This site asks a binder to cover hydrophobic helix surface that is interspersed with polar and charged side chains. Burying the former is generally favorable, while burying the latter without a partner carries a cost. The target is an ArsR/SmtB family transcription factor from Loigolactobacillus zhaoyuanensis, and the design is a 77-residue minibinder that meets it with two helices.

Target: MTVTQEKLLHALNNRVRLAILEALKSGKKNVTELTDLIDAKQSNISQHLACLRGCGLIQQTRQGKYYYYEIVNTDIIHFLDEMTVVINSLNWTNEQTKVTCQSHMP

Starting binder: SSSSSASSEETDIRIAKLARRLLQLLLEERRRRRRRKEGEGEEDDEDLEWLDILIRIIRRLYFRLARRLAARRAAAQ

Predicted complex (target, then binder):
Amino acid sequence: MTVTQEKLLHALNNRVRLAILEALKSGKKNVTELTDLIDAKQSNISQHLACLRGCGLIQQTRQGKYYYYEIVNTDIIHFLDEMTVVINSLNWTNEQTKVTCQSHMP
Amino acid sequence: SSSSSASSEETDIRIAKLARRLLQLLLEERRRRRRRKEGEGEEDDEDLEWLDILIRIIRRLYFRLARRLAARRAAAQ
Repeated sequence: MTVTQEKLLHALNNRVRLAILEALKSGKKNVTELTDLIDAKQSNISQHLACLRGCGLIQQTRQGKYYYYEIVNTDIIHFLDEMTVVINSLNWTNEQTKVTCQSHMP
Repeated sequence: SSSSSASSEETDIRIAKLARRLLQLLLEERRRRRRRKEGEGEEDDEDLEWLDILIRIIRRLYFRLARRLAARRAAAQ
């Protein structure tokens, strides 16, 4: 039972992977749709999708020529929803001005 | 408020257990990274900062759900 929880930790411990999960809360999306929503290269998003699939958090289905990804468990969606509420309810505007979680290096 | 509250409570319980366990794992990971930092010096500062942010989020989430469940049980007695 601890393996799934460690995989969830691993998934959440990366900003792009969290952004992918947040985007998928609203329904399945293909890589192009995710690339439009997330400021990251498609190859990087594809690598993180493979990681999230390996963690057991998302599944891949094929519709026509495209592969779609979706969260496999509604409890994960609810967990992400509660995280969003917490993030919005904290005084992040003050801590965000102090936080150095910029992941980019130009 | 007048929705299917039994489903909501069961979901809150499951999410709280997950948050509690995740918090334990995150704190263990932070302890491991602190040991490596002492041995290696400047271990990934960005990773430590995100880890601290994630710990704050998960702790607040767990606390929020635990209080919601406690308030629900107090109202039901």

All structures and binding effects here come from computation, not observation. Each mutant makes substitutions in the working design, the best binder so far, and is compared with it.

## Mutant 1

What does D12H+L54W do? Binder D12 sits near the like-charged target E82, and L54, on helix 2, rests against target L12.

Prediction: A loss, so the starting binder remains the working design. H12 only grazes E82. W54 reaches target L18 and M83 and hydrogen-bonds to the target L12 backbone, while binder W50 loses that same bond. The bulky ring may simply displace its neighbor.

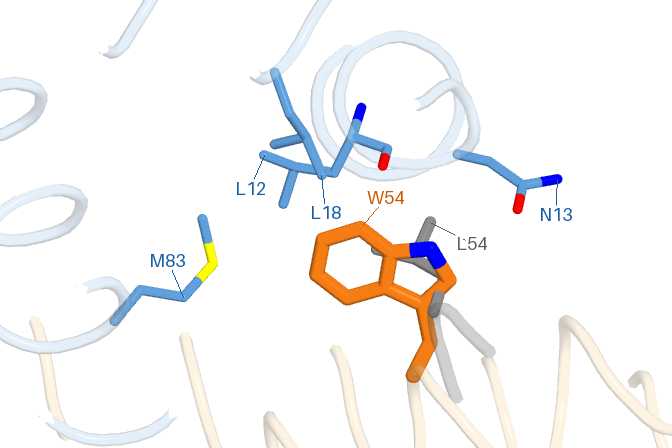
L54W beside target L12, N13, L18 and M83, with the old side chain gray, the new one orange and target residues blue. Throughout, dashed lines are the polar contacts of just the one model drawn; a bond that most other predictions lack is treated as absent in the text.

## Mutant 2

How does T11R+R60N fare? T11, on helix 1, touches target H78, and R60, on helix 2, lies against target V86 and L90.

Prediction: A gain, and both substitutions carry forward. R11 still meets H78, while N60 keeps only L90. Taking a charge away from hydrophobic surface could help, but neither substitution is tested alone.

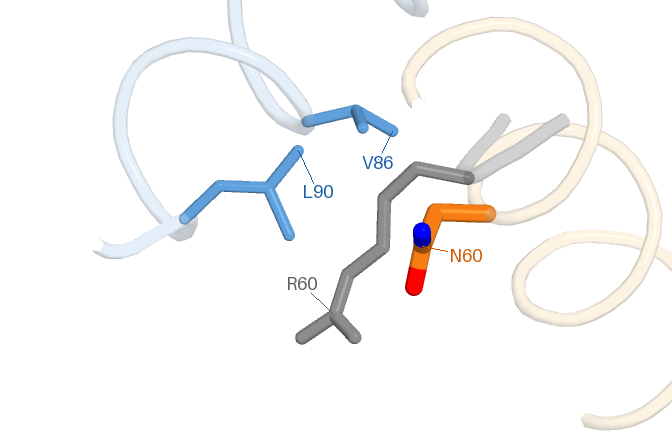
R60N with target V86 and L90.

## Mutant 3

What follows from R11N+L25T? R11 contacts target H78, while L25, on helix 1, covers target Q5, E6 and L9.

Prediction: The result is a loss. N11 scarcely reaches H78, T25 retains only L9, and binder L22 loses target L8. The shorter side chains probably leave more of the site uncovered.

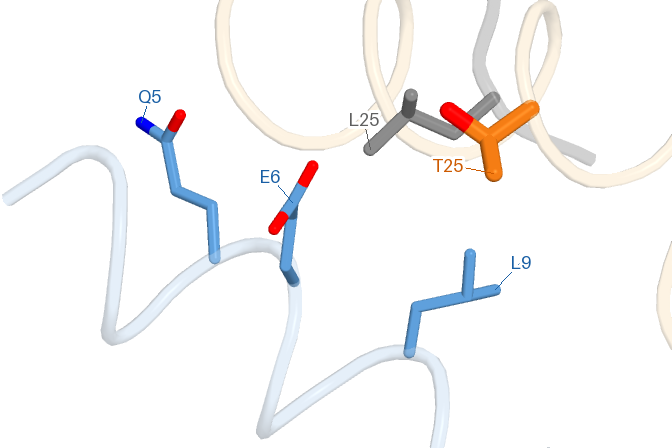
L25T with target Q5, E6 and L9.

## Mutant 4

What happens with E46T+L54S on helix 2? E46 makes a backbone hydrogen bond with target R15, and L54 nestles against target L12 and N13.

Prediction: This mutant registers a loss. T46 only brushes target S103, S54 has no stable contact, and binder W50 loses its hydrogen bond. New polar contacts from helix 1 to target D75 and H78 apparently cannot make up for this.

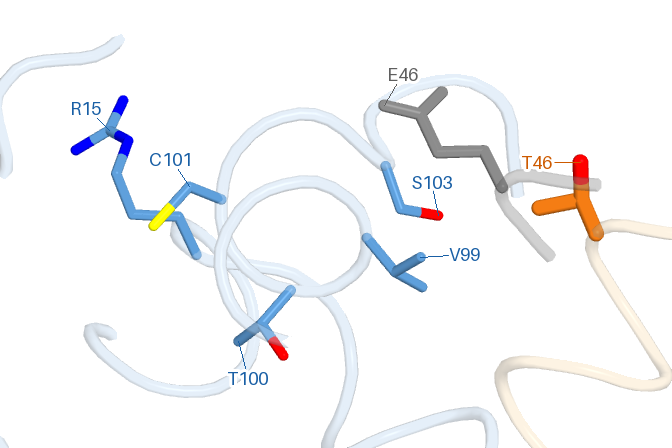
E46T with target R15, V99 and S103.

## Mutant 5

What is the effect of I15A+L61R? I15, on helix 1, touches target H78 and F79. L61, on helix 2, touches target F79, E82 and V86.

Prediction: A large loss, with no reliable binding pose from which to read contacts. Alanine would remove packing on one side of F79 and arginine would bring charge to the other, so either could be responsible.

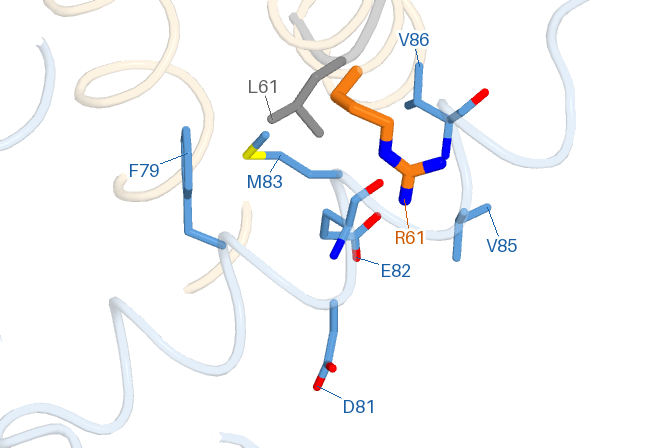
L61R, laid onto the earlier design's pose, with target F79, E82, M83 and V86.

## Mutant 6

How does R14K+L18I compare? On helix 1, R14 forms a salt bridge with target D75, and binder L18 contacts target L8 and F79.

Prediction: Essentially no change, and the working design stands. K14 preserves the salt bridge, while I18 keeps F79 but gives up L8. Retaining charge at one position and hydrophobicity at the other seems sufficient.

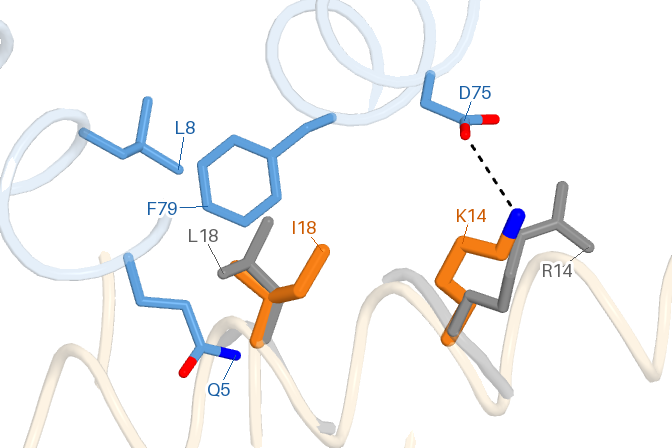
L18I and R14K with target Q5, L8, D75 and F79.

## Mutant 7

What comes of I15L+G39R+W50F? I15 meets target H78 and F79, and G39 has no lasting contact. W50, on helix 2, lies against target N13, N14, R15 and L18 and hydrogen-bonds to the target L12 backbone.

Prediction: The trio brings a gain and joins the working design. L15 keeps the same partners, and R39 makes no stable contact. F50 touches target N13, N14, R15 and V99 without the hydrogen bond, suggesting that this bond is dispensable. The contacts do not reveal which substitution helps.

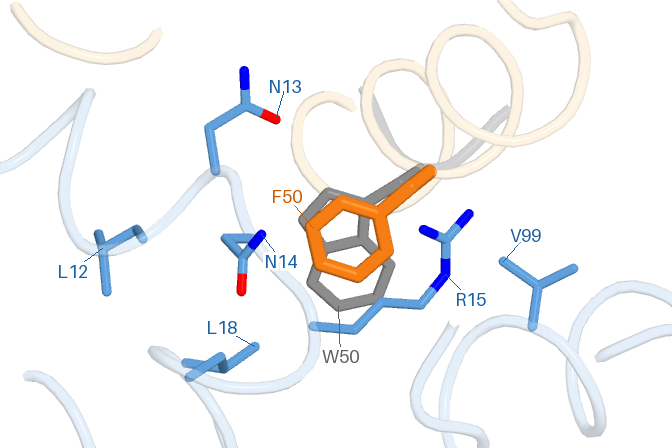
W50F with target L12, N13, N14, R15, L18 and V99.

## Mutant 8

Where does R21Y+L51K+N60S lead? R21, on helix 1, touches target Q5. On helix 2, L51 grazes target N13, and N60 now only skims target V86 and L90.

Prediction: To a large loss. All three replacements keep similar contacts. Binder L25 loses target Q5, though F50 picks up target L18 and R56 hydrogen-bonds to target Q96. These shifts do not explain so large an effect.

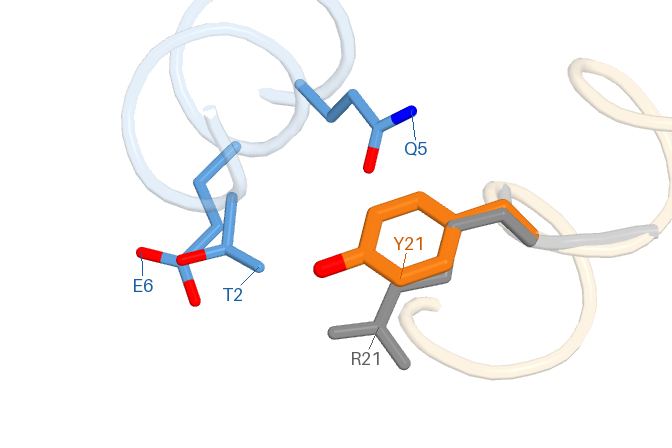
R21Y with target T2, Q5 and E6.

## Mutant 9

What does L22I+I53V change? L22, on helix 1, contacts target Q5, L8, L9 and F79. I53, on helix 2, contacts target W92, Q96 and V99.

Prediction: A loss follows. I22 keeps only L8 and F79, and V53 only W92. Both remain hydrophobic, so altered shape and reach are the likelier causes.

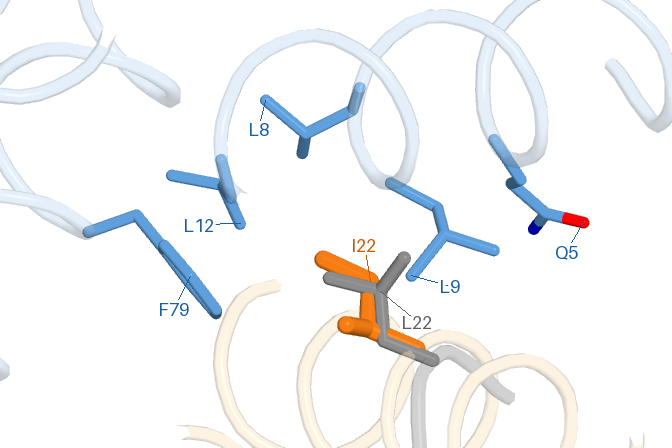
L22I with target Q5, L8, L9, L12 and F79.

## Mutant 10

How does the binder respond to E40G+L61V? E40 is a loop residue with no regular target contact, and L61 sits against target F79, E82 and V86.

Prediction: With a gain, and both substitutions are kept. V61 holds those partners and adds target M83, while binder N60 settles against V86. The smaller side chain may let helix 2 fit more snugly, although G40, still out of contact, could contribute indirectly.

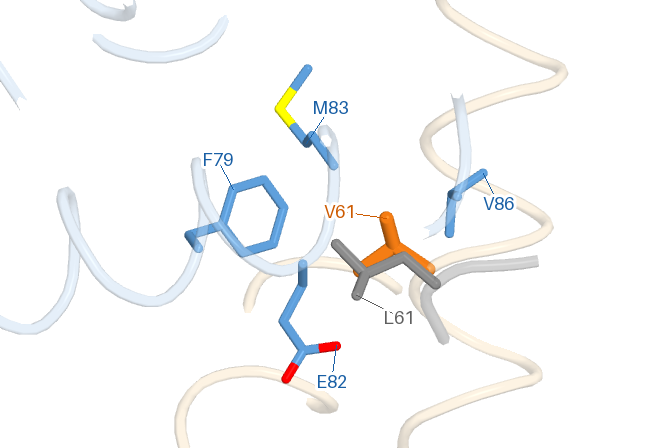
L61V with target F79, E82, M83 and V86.

## Mutant 11

What results from L26F+F50T+L54I? L26, on helix 1, touches target L9. F50 covers target N13, N14 and R15, and L54 meets target L12 and N13.

Prediction: The loss is large. F26 extends to target L12 and N13, but T50 has no persistent contact and I54 hardly reaches its partners. Helix 2 probably loses its hold around the target loop.

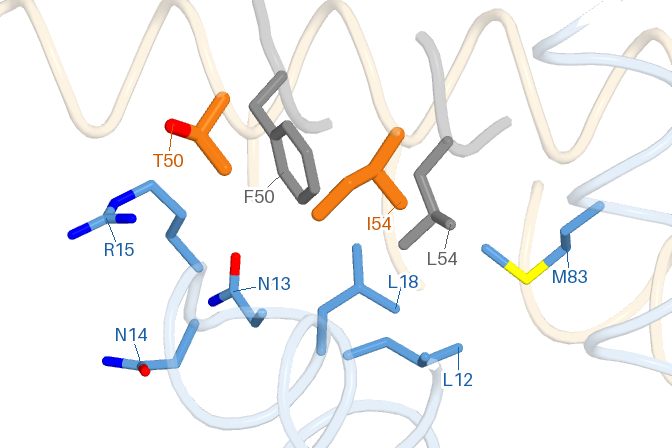
F50T and L54I with target L12, N13, N14 and R15.

## Mutant 12

What about S1Q+R11Y+L25S? S1, at the binder's tip, has no stable contact. R11 touches target H78, and L25 spans target Q5, E6 and L9.

Prediction: This combination gives a loss. Q1 stays out of contact and Y11 adds target D75, but S25 only grazes Q5 and L9. As in mutant 3, a small polar residue at 25 may cover too little, though both mutants also replace R11.

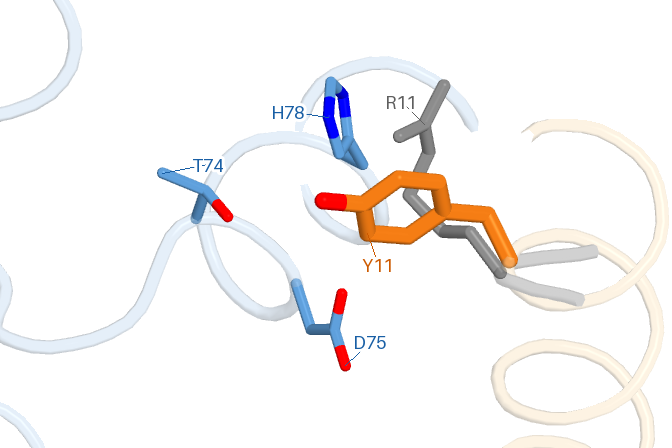
R11Y with target T74, D75 and H78.

## Mutant 13

How does R11H+F50T turn out? R11 leans on target H78, and F50 on target N13, N14 and R15.

Prediction: As a large loss. H11 hydrogen-bonds to target D75 and H78, whereas T50 only brushes target N13 and V99. Both mutants containing F50T fall sharply, which implicates the missing ring without isolating it.

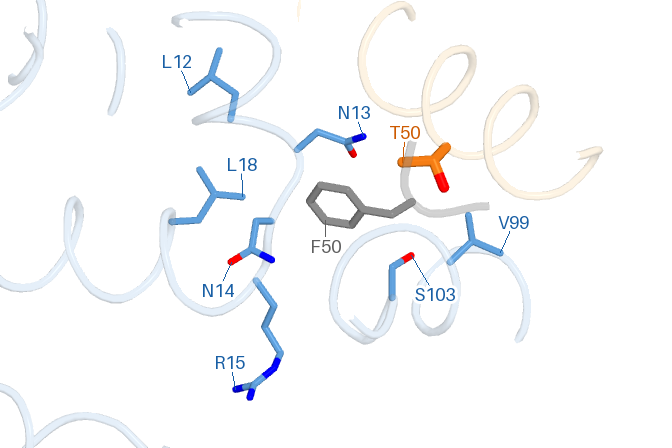
F50T with target N13, N14, R15 and V99.

## Mutant 14

What does L26A+I53W bring? L26 contacts target L9, and I53 by now only skims target W92.

Prediction: A gain, so the pair enters the working design. A26 still touches L9, and W53 reaches target L18 and I87, although binder I58 loses target F79 and M83. The large ring plausibly fills hydrophobic space that isoleucine leaves open, but the two substitutions cannot be separated.

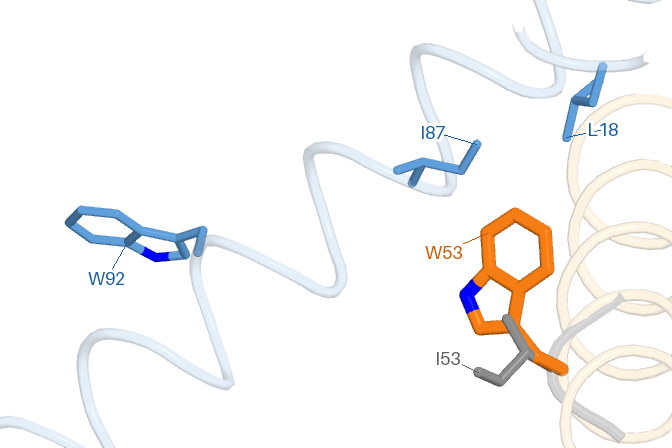
I53W with target L18, I87 and W92.

## Mutant 15

How does L22T+V61T affect the fit? L22 meets target L8, L9 and F79, while V61 meets target F79, E82, M83 and V86.

Prediction: The outcome is about level, and neither substitution is adopted. T22 keeps only L9 and T61 only E82. The contacts do not explain why shedding this much packing makes so little difference.

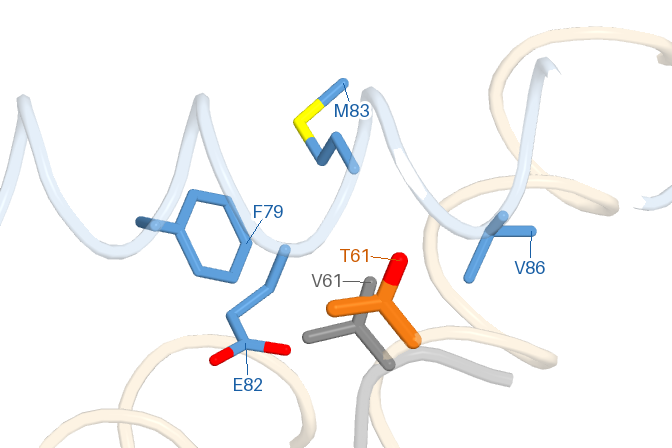
V61T with target F79, E82, M83 and V86.

## Mutant 16

What happens with F50Y+R64M? F50 lies on target N13, N14 and R15. R64, on helix 2, forms a salt bridge with target E82 and touches target V85.

Prediction: No appreciable change, leaving the working design as it is. Y50 keeps the loop contacts and hydrogen-bonds to the target L12 backbone. M64 trades the salt bridge for packing against target E82, V85 and V86. Each may be neutral, or their effects may cancel.

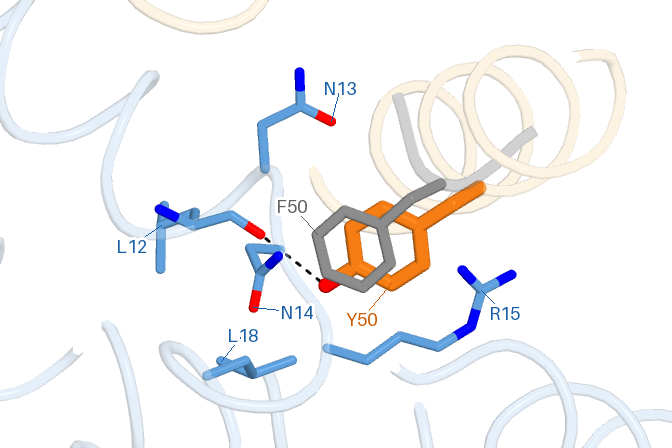
F50Y with target L12, N13, N14, R15 and L18.

## What the predictions favor

The best design is mutant 14, which carries T11R+I15L+L26A+G39R+E40G+W50F+I53W+R60N+L61V. It shows a large predicted gain over the start and has a confidently modelled interface.

Final binder: SSSSSASSEERDIRLAKLARRLLQLALEERRRRRRRKERGGEEDDEDLEFLDWLIRIIRNVYFRLARRLAARRAAAQ

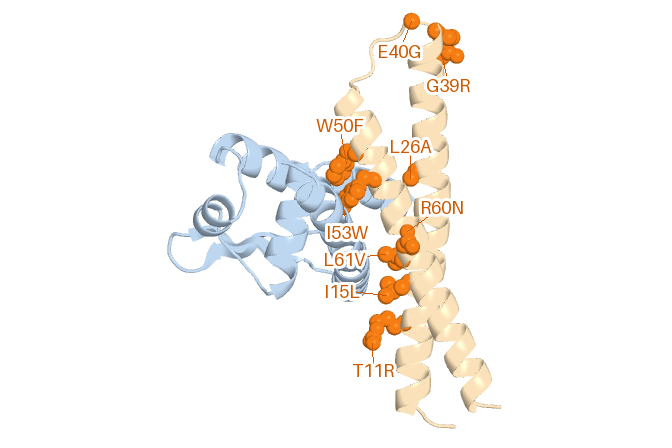
The final complex, with the target pale blue, the binder pale orange and side chains that differ from the start as orange spheres.

Because substitutions come in groups, preferences at single positions remain inferences. The predictions favor a hydrophobic center: binder L15, L18, L22 and V61 surround target F79, and I57 covers target M83, V86 and I87. Threonines at 22 and 61 are tolerated together. Beside this center, the favored choices are an aromatic ring at binder 50 against the target N13–R15 loop, tryptophan at 53 toward target L18 and I87, and leucines at 25 and 54.

At the polar edge, binder R11 rests on target H78, R14 pairs with target D75, and R64 and R68 pair with target E82. Lysine appears acceptable at 14, as does methionine at 64.

The predictions argue against threonine at binder 50, small polar residues at 25, serine, isoleucine or tryptophan at 54, and alanine at 15 combined with arginine at 61. On this target, added hydrogen bonds do not appear to make up for lost packing.